# Tuning an antibody against a bacterial NIPSNAP protein

The starting design was an antibody Fv lying across the helices and strands of its target, a bacterial NIPSNAP domain-containing protein. Structures were modelled, and computation alone decided whether a change helped, hurt or preserved binding.

Target: MSEEANVIQELRIYRFHPGQKKTFLKEFRKARLFMKKYGVTFVAAWENPDRDDEFIWMRSFADAKAREKAIEAYYGSPEWQKIVGRIRPTIRRREVRVMKELKVPARG

Starting design: VH: EVQLQQSGAELVKPGASVKISCKASGYFFISYDINWVKQSRGKSLEWIGYIDVLLVETNYNQRFKGKATLTVDKSSSTAYIQLNSLTSEDSAVYYCARQGFFDNAYLDYWGQGTSVTVSS VL: DIVMTQTTSSLSASLGDRVTISCRASQDIYNKLNWYQQKPDGTVKLLLYYSWLLKSGVPSRFSGSGSGTDYSLTISNLEPEDIATYYCQQGVDLPLTFGGGTKLEIK

Computed backbone of the complex, before any changes:
Amino acid sequence: MSEEANVIQELRIYRFHPGQKKTFLKEFRKARLFMKKYGVTFVAAWENPDRDDEFIWMRSFADAKAREKAIEAYYGSPEWQKIVGRIRPTIRRREVRVMKELKVPARG
Amino acid sequence: EVQLQQSGAELVKPGASVKISCKASGYFFISYDINWVKQSRGKSLEWIGYIDVLLVETNYNQRFKGKATLTVDKSSSTAYIQLNSLTSEDSAVYYCARQGFFDNAYLDYWGQGTSVTVSS
Amino acid sequence: DIVMTQTTSSLSASLGDRVTISCRASQDIYNKLNWYQQKPDGTVKLLLYYSWLLKSGVPSRFSGSGSGTDYSLTISNLEPEDIATYYCQQGVDLPLTFGGGTKLEIK
């Protein structure tokens, strides 16, 4: 039997340069529109109410191979090329957790 | 297909400078950083630094400040390392390598390497 | 600087063997541990990143594990093309640092 594929999810935490969160969010809304086209599944996004320079989000992929293909396609896309110069400079630092699903069964 | 094609081997005299090119193809050049790595004969890999291709900003291993200068030409999708004031200790193979936009600096595609030999 | 240690500099094995290569970091690197293969001709390829995540195109007989300061690379069915030197590298702090390498040879 071949090994079963595991869903890969990324928790991503961004910190922005001062005053740049609004610019980031404007461009992120554009970035989100073509995620599915290139195999990137948007899961959710959050903000930290204690910090106005932080953005938290998750994306999902069918497995590790799908993730790698999707990332190469997305960041090489014409749509990304149009926004990269505005969105990437807003980000001061990133923290990423690349995760695979752990099943946590309910009490039997 | 992602490729990093480096310029050919260099044989140079002490005190000279060399400039090694690393031509990228098969991907959107400014989406990724370019790192440079040194390997002296029989030794491990040593990180020299990277250049943020979008912002044209560099970060150097302190050991190579003053020795190495990293630049890019966005129009030709080419990164460069210039090595100055060469000595026999600079004789090595030099690699360029691509790095993604992540908090883990992994080098996902490598050039073939460029041998630099500094005559004694 | 974070020091990466591969205590085994050379390792001999037979075709078909299961081989494990170890790597230790001088401090916690939070699974930001990457593995590279360098062939005798000098060609370098990424095998694994984030300790366990397999690079596309790398055979499934390669796997990685570990956490904290202790990491390993496993080849589950050694093939002739696996003859190479294997390097670990931490990706958490600058300067990026590599282990000393483990040269894998055929008995």
């Amino acid at each position: 039997m071949s090994e079963e594929a595991n869903v890969i999810q990324e928790l991503r935490i961004y910190r922005f340069h001062p005053g740049q969160k609004k610019t980031f969010l404007k461009e992120f809304r554009k970035a989100r529109l073509f995620m599915k086209k290139y195999g990137v599944t948007f899961v959710a996004a959050w903000e930290n109410p204690d910090r106005d320079d932080e953005f938290i989000w998750m994306r999902s992929f069918a497995d590790a191979k799908a993730r790698e293909k999707a990332i190469e396609a997305y960041y090489g896309s014409p749509e990304w090329q149009k926004i990269v110069g505005r969105i990437r400079p807003t980000i001061r630092r990133r923290e990423v957790r690349v995760m695979k699903e752990l099943k946590v069964p309910a009490r039997g | 297909e992602v490729q990093l094609q480096q310029s050919g081997a260099e044989l140079v005299k002490p005190g000279a400078s060399v400039k090694i090119s690393c031509k990228a193809s098969g991907y959107f050049f400014i989406s990724y950083d370019i790192n440079w790595v040194k390997q002296s004969r029989g030794k491990s890999l040593e990180w020299i630094g990277y250049i943020d291709v979008l912002l044209v900003e560099t970060n150097y291993n302190q050991r190579f400040k003053g020795k190495a200068t990293l630049t890019v030409d966005k129009s030709s999708s080419t990164a460069y390392i210039q090595l100055n004031s060469l000595t026999s200790e600079d004789s090595a193979v030099y690699y360029c390598a691509r790095q993604g936009f992540f908090d883990n600096a992994y080098l996902d595609y490598w050039g073939q390497g460029t041998s630099v030999t500094v005559s004694s | 600087d974070i020091v990466m240690t591969q205590t085994t500099s050379s390792l001999s094995a037979s075709l078909g063997d299961r081989v494990t290569i170890s790597c230790r970091a001088s401090q916690d690197i939070y699974n930001k541990l990457n593995w590279y293969q360098q062939k005798p001709d000098g060609t370098v390829k990424l095998l694994l990143y984030y300790s366990w995540l397999l690079k596309s195109g790398v055979p499934s007989r390669f796997s990685g594990s570990g956490s904290g300061t202790d990491y390993s690379l496993t080849i589950s069915n050694l093939e002739p093309e696996d003859i190479a030197t294997y390097y670990c590298q931490q990706g958490v702090d600058l300067p990026l640092t590599f282990g000393g390498g483990t040269k894998l040879e055929i008995k």

Numbering runs sequentially along each chain. The heavy-chain loops covered the target from Ile71 to Val96, while the second light-chain loop reached Ala64, Glu68 and the strands at Ile8 and Val98.

## 1. Heavy-chain Ser31Asp

The Ser31Asp variant was predicted to leave the binder less able to bind. Serine had hydrogen-bonded to the target's Trp80 and Tyr75 backbone. Aspartate kept the first bond but only rested against Tyr75, perhaps an uncomfortable place for a charge.

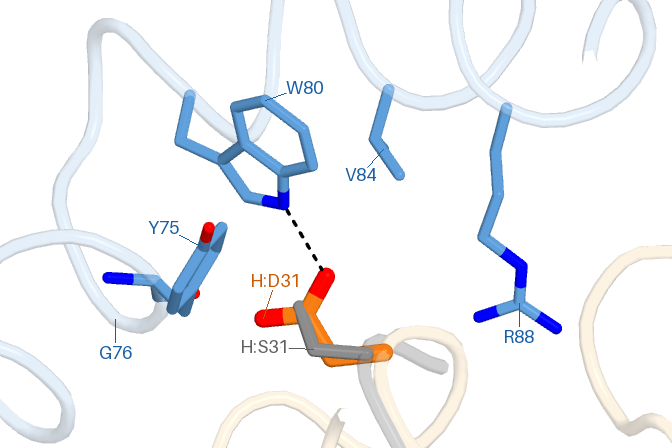
Heavy-chain Ser31Asp, old side chain gray and new orange, with target Tyr75, Trp80 and Arg88 in blue. In every panel, a dashed line is a polar contact in that particular model; only those that persist from model to model count as bonds in the text.

## 2. Light-chain Tyr50Leu/Leu53Glu

For Tyr50Leu/Leu53Glu, computed binding was much lower. Tyrosine had packed on the target's Val98 and leucine on Ala64, both nonpolar contacts. The variant could not be placed reliably, so neither change could be singled out.

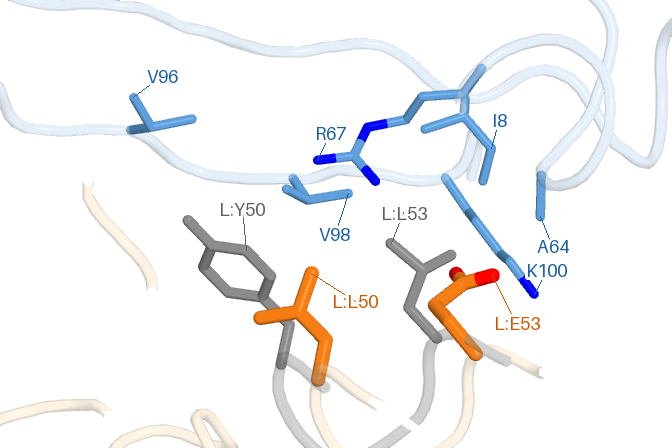
Light-chain Tyr50Leu/Leu53Glu near target Ala64 and Val98.

## 3. Light-chain Leu53Asp

Leu53Asp brought a large predicted impairment. Again no trustworthy complex emerged, this time after a single change. An acid probably suited the nonpolar spot beside the target's Ala64 poorly.

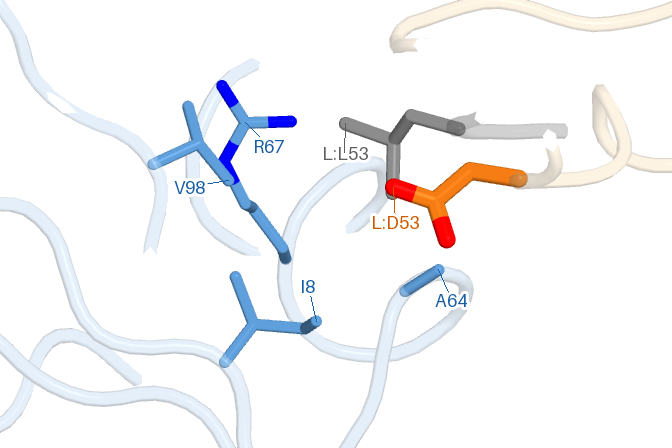
Light-chain Leu53Asp near target Ala64 and Arg67.

## 4. Heavy-chain Arg98Lys

The Arg98Lys variant was expected to be far less able to bind. Arginine's salt bridge to the target's Glu72 vanished, and lysine found no lasting partner. Charge alone was apparently insufficient without arginine's reach and forked tip.

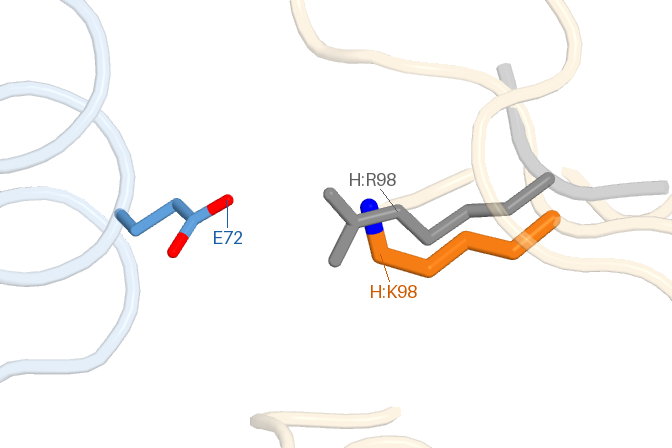
Heavy-chain Arg98Lys with target Glu72.

## 5. Heavy-chain Tyr32Ile / light-chain Tyr50Pro

For Tyr32Ile/Tyr50Pro, modelled binding was lower. Heavy-chain Tyr32 had brushed the target's Ile71, Glu72, Tyr75 and Arg88, whereas isoleucine grazed only Arg88. Light-chain Pro50 scarcely reached Val98. Losing either ring could have been responsible.

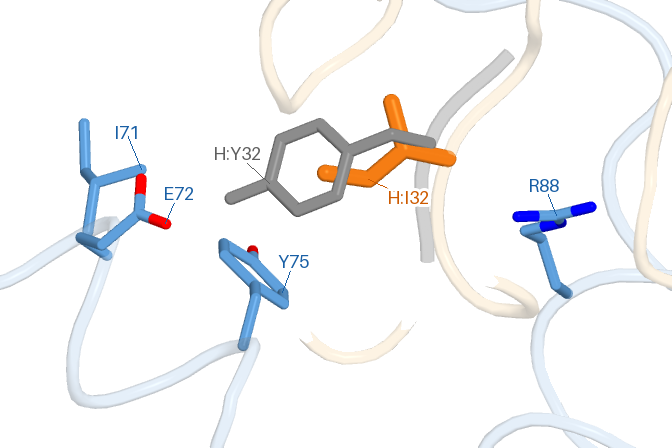
Heavy-chain Tyr32Ile with target Ile71, Glu72, Tyr75 and Arg88.

## 6. Heavy-chain Arg98Lys/Phe102Gln

The binder was changed by Arg98Lys/Phe102Gln, and predicted impairment followed. Position 98 again lost the target's Glu72, while glutamine traded packing on Ile71 for a hydrogen bond to Arg12. Heavy-chain Tyr109 and light-chain Lys55 picked up Glu72, which may explain why this cost less than Arg98Lys alone.

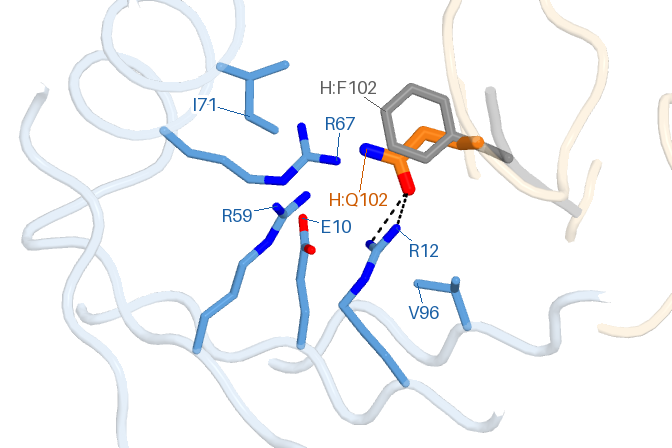
Heavy-chain Phe102Gln with target Arg12 and Ile71.

## 7. Heavy-chain Leu55Arg

The Leu55Arg variant was predicted to be better able to bind. Yet arginine only skimmed the target's Pro89, where leucine had packed, and heavy-chain Asp52 lost its salt bridge to Arg88. The contacts did not explain the gain. This became the working design.

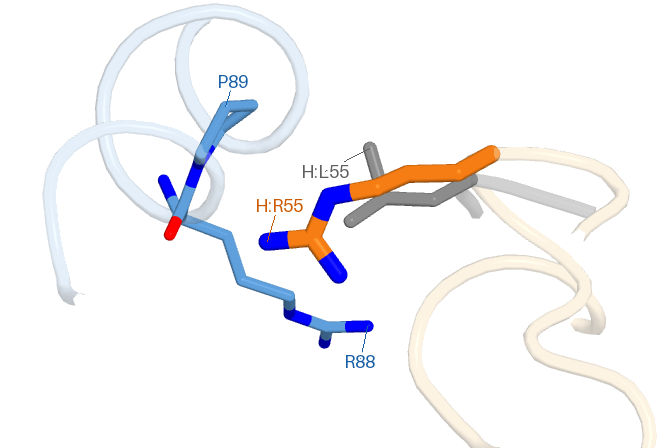
Heavy-chain Leu55Arg with target Arg88 and Pro89.

## 8. Heavy-chain Ser31Asp / light-chain Lys55Tyr

For Ser31Asp/Lys55Tyr, computed binding was far lower, and the binder's position was uncertain. Aspartate had already hurt alone. Tyrosine could not replace light-chain Lys55's salt bridge to the target's Glu68, which plausibly compounded the damage.

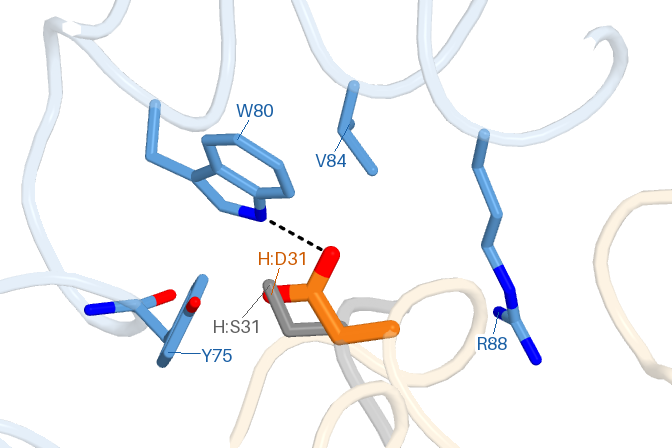
Heavy-chain Ser31Asp with target Tyr75, Trp80 and Arg88.

## 9. Heavy-chain Ile30Thr/Asp103Leu

What followed Ile30Thr/Asp103Leu was severe predicted impairment. Position 30 swapped a backbone hydrogen bond to the target's Arg88 for a bond to Gln81. Asp103 had lain against Glu95 and Val96, bonding to the latter's backbone. Leucine made only glancing contacts, in a mostly charged neighbourhood that probably suited it badly.

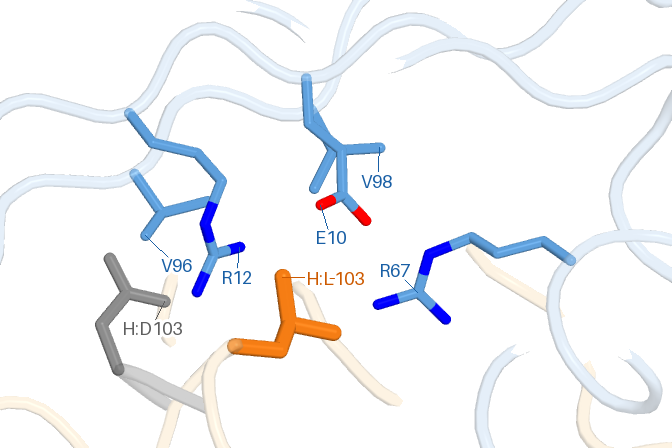
Heavy-chain Asp103Leu, with the old binder laid onto the new pose, near target Glu10, Arg12, Arg67 and Val96.

## 10. Heavy-chain Tyr32Asp / light-chain Ser56Leu

The Tyr32Asp/Ser56Leu variant was expected to be much less able to bind. Light-chain Leu56 still lay against the target's Glu68 but lost the backbone hydrogen bond. Heavy-chain Asp32 merely grazed Arg88, and neighbouring Ser31 let go of Tyr75 and Trp80. The tyrosine may have been bracing that loop.

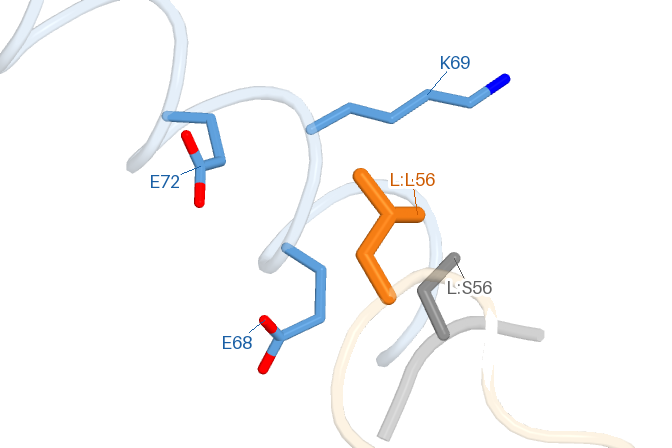
Light-chain Ser56Leu with target Glu68 and Glu72.

## 11. Heavy-chain Arg98Ser/Phe102Tyr

For Arg98Ser/Phe102Tyr, modelled binding fell steeply. Serine lost the salt bridge to the target's Glu72. Phe102 had by now been packing on both Arg12 and Ile71, and tyrosine kept only Arg12. Given step 4, the missing arginine was the likelier cause.

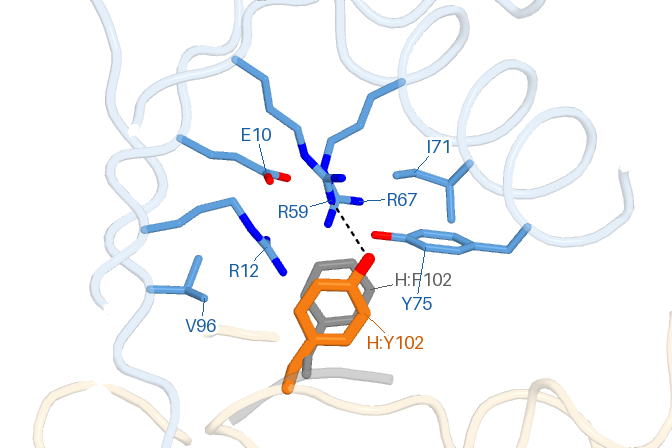
Heavy-chain Phe102Tyr with target Arg12 and Ile71.

## 12. Heavy-chain Phe28Trp/Ser31Gly

Phe28Trp/Ser31Gly had essentially no net predicted effect. Tryptophan retained the target's Gln81 and Val84 but lost Trp80, and glycine kept only the backbone bond to Arg88. Serine's other bonds thus seemed dispensable in this pairing, hinting that aspartate's earlier trouble was its charge or size. The working design stayed.

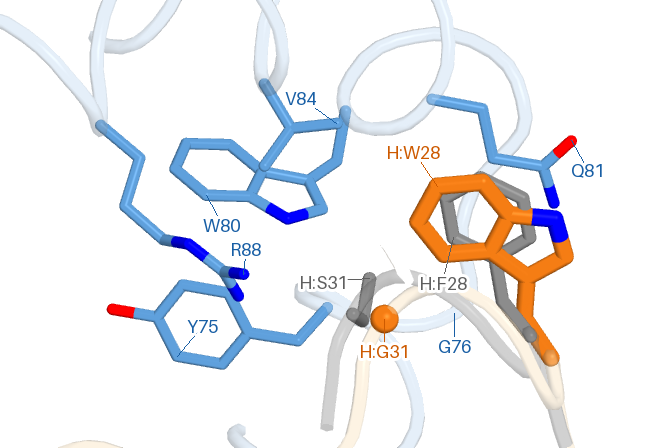
Heavy-chain Phe28Trp/Ser31Gly with target Tyr75, Trp80, Gln81, Val84 and Arg88.

## 13. Heavy-chain Phe101Trp/Asp103Gly

The Phe101Trp/Asp103Gly variant was predicted to be about as able to bind. Tryptophan kept the target's Tyr75 and Arg88, exchanged Arg94 for Trp80, and gained a backbone hydrogen bond to Arg67. Glycine surrendered the bond to Val96, while heavy-chain Asp33 and Asp52 paired with Arg88. Gains and losses perhaps cancelled, and neither change was kept.

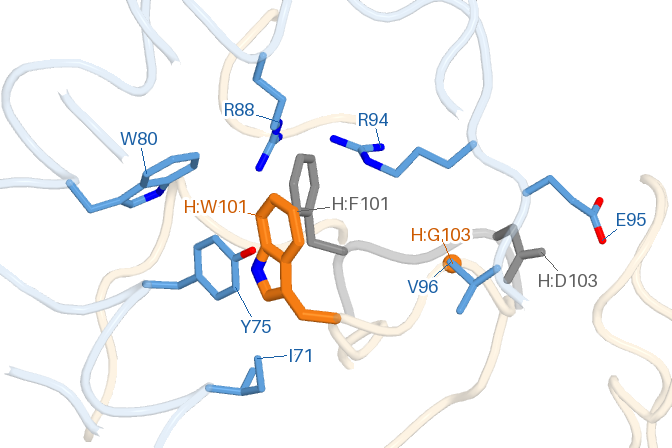
Heavy-chain Phe101Trp/Asp103Gly with target Tyr75, Trp80, Arg88 and Val96.

## 14. Heavy-chain Gly100Leu / light-chain Tyr30Asp

For Gly100Leu/Tyr30Asp, computed binding was higher. Neither original residue had held the target steadily. Now heavy-chain Leu100 laid nonpolar bulk against Tyr75, and light-chain Asp30 formed a salt bridge with Arg97. Either new contact could have supplied the gain, and both changes entered the working design.

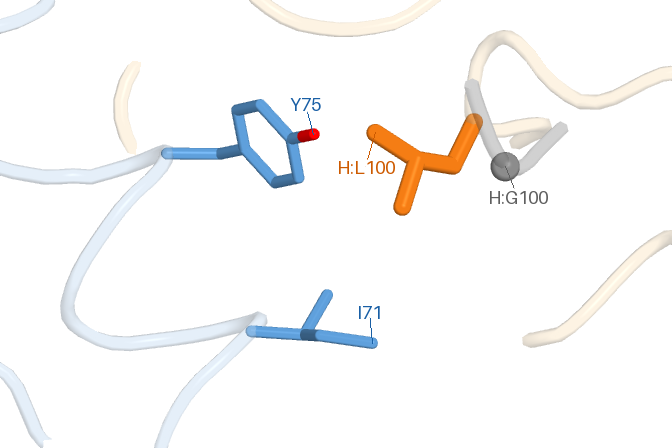
Heavy-chain Gly100Leu with target Ile71 and Tyr75.

## 15. Heavy-chain Arg55Leu/Asn104Asp

The binder was changed by Arg55Leu/Asn104Asp, and predicted enhancement followed. The restored leucine packed on the target's Pro89, as arginine had in the working design. Asn104 had lacked a steady partner, but aspartate formed a salt bridge with Arg94. The surrounding loop resettled: Phe101 met Ile91, Phe102 reached Trp80, and Asp103 left Glu95 and Val96. The new charge pair was the more plausible cause, though it was never tested alone. Both changes were kept.

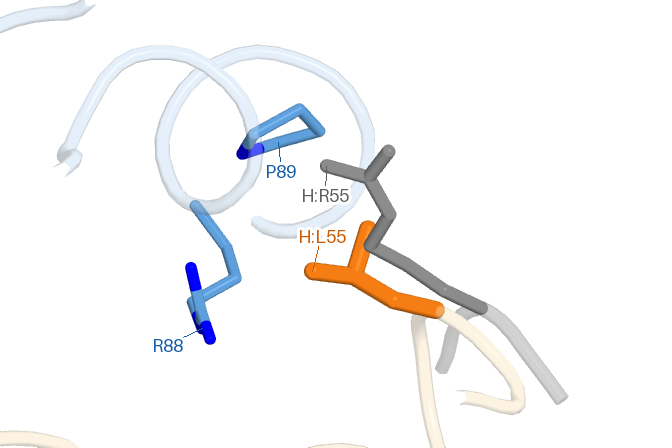
Heavy-chain Arg55Leu with target Arg88 and Pro89.

## 16. Heavy-chain Phe102Tyr / light-chain Lys55Arg

For Phe102Tyr/Lys55Arg, modelled binding was roughly steady. Tyrosine preserved the packing on the target's Tyr75, Trp80 and Ile91 and the backbone bond to Arg12. Arginine preserved the Glu68 salt bridge, though without lysine's packing. These conservative changes were not adopted.

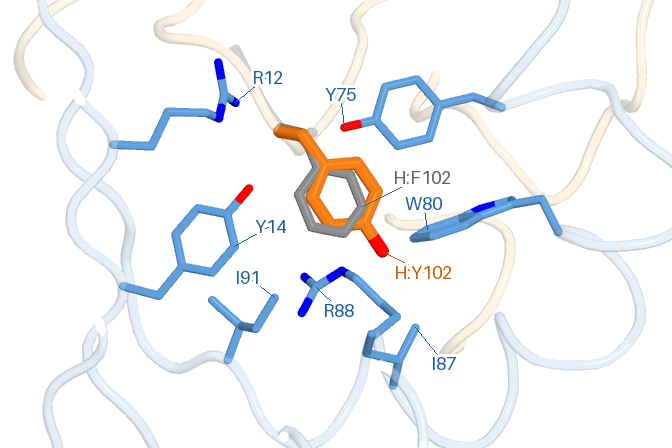
Heavy-chain Phe102Tyr with target Arg12, Tyr75, Trp80 and Ile91.

## What the target asked of a binder

The best design came from step 15, with a confidently modelled interface and far better predicted binding than the start. It carried heavy-chain Gly100Leu/Asn104Asp and light-chain Tyr30Asp, with heavy-chain position 55 back at leucine.

Final design: VH: EVQLQQSGAELVKPGASVKISCKASGYFFISYDINWVKQSRGKSLEWIGYIDVLLVETNYNQRFKGKATLTVDKSSSTAYIQLNSLTSEDSAVYYCARQLFFDDAYLDYWGQGTSVTVSS VL: DIVMTQTTSSLSASLGDRVTISCRASQDIDNKLNWYQQKPDGTVKLLLYYSWLLKSGVPSRFSGSGSGTDYSLTISNLEPEDIATYYCQQGVDLPLTFGGGTKLEIK

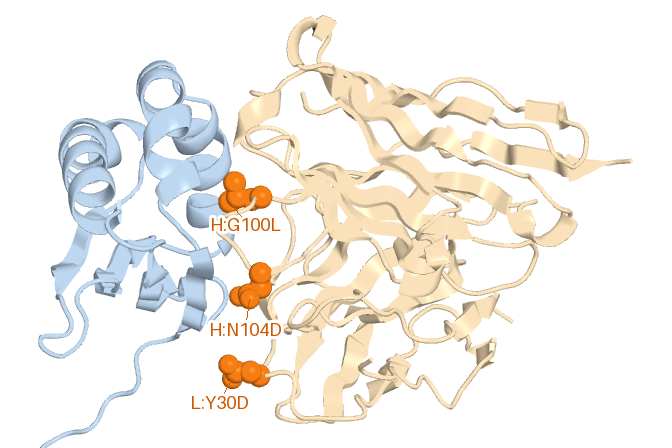
The final complex, target pale blue and binder pale orange, with side chains that differ from the start as orange spheres.

The predictions favored nonpolar side chains over the target's Tyr75, Trp80 and Ile91, supplied by leucine at heavy-chain 100 and aromatic rings at 101 and 102. Around them, they favored complementary charges. Heavy-chain Asp52 met Arg88, Asp103 met Arg12 and Arg67, Asp104 met Arg94, and light-chain Asp30 met Arg97. The target's Glu72 called specifically for arginine at heavy-chain 98, whereas Glu68 accepted lysine or arginine at light-chain 55.

They also favored a small, neutral residue at heavy-chain 31 and nonpolar cover for Ala64 and Val98 from light-chain Leu53 and Tyr50. The clearest things to avoid were replacing heavy-chain Arg98 and putting an acid at heavy-chain 31 or light-chain 53. Losing heavy-chain Tyr32 or placing leucine at heavy-chain 103 also looked unfavorable, although those changes were only tried alongside others.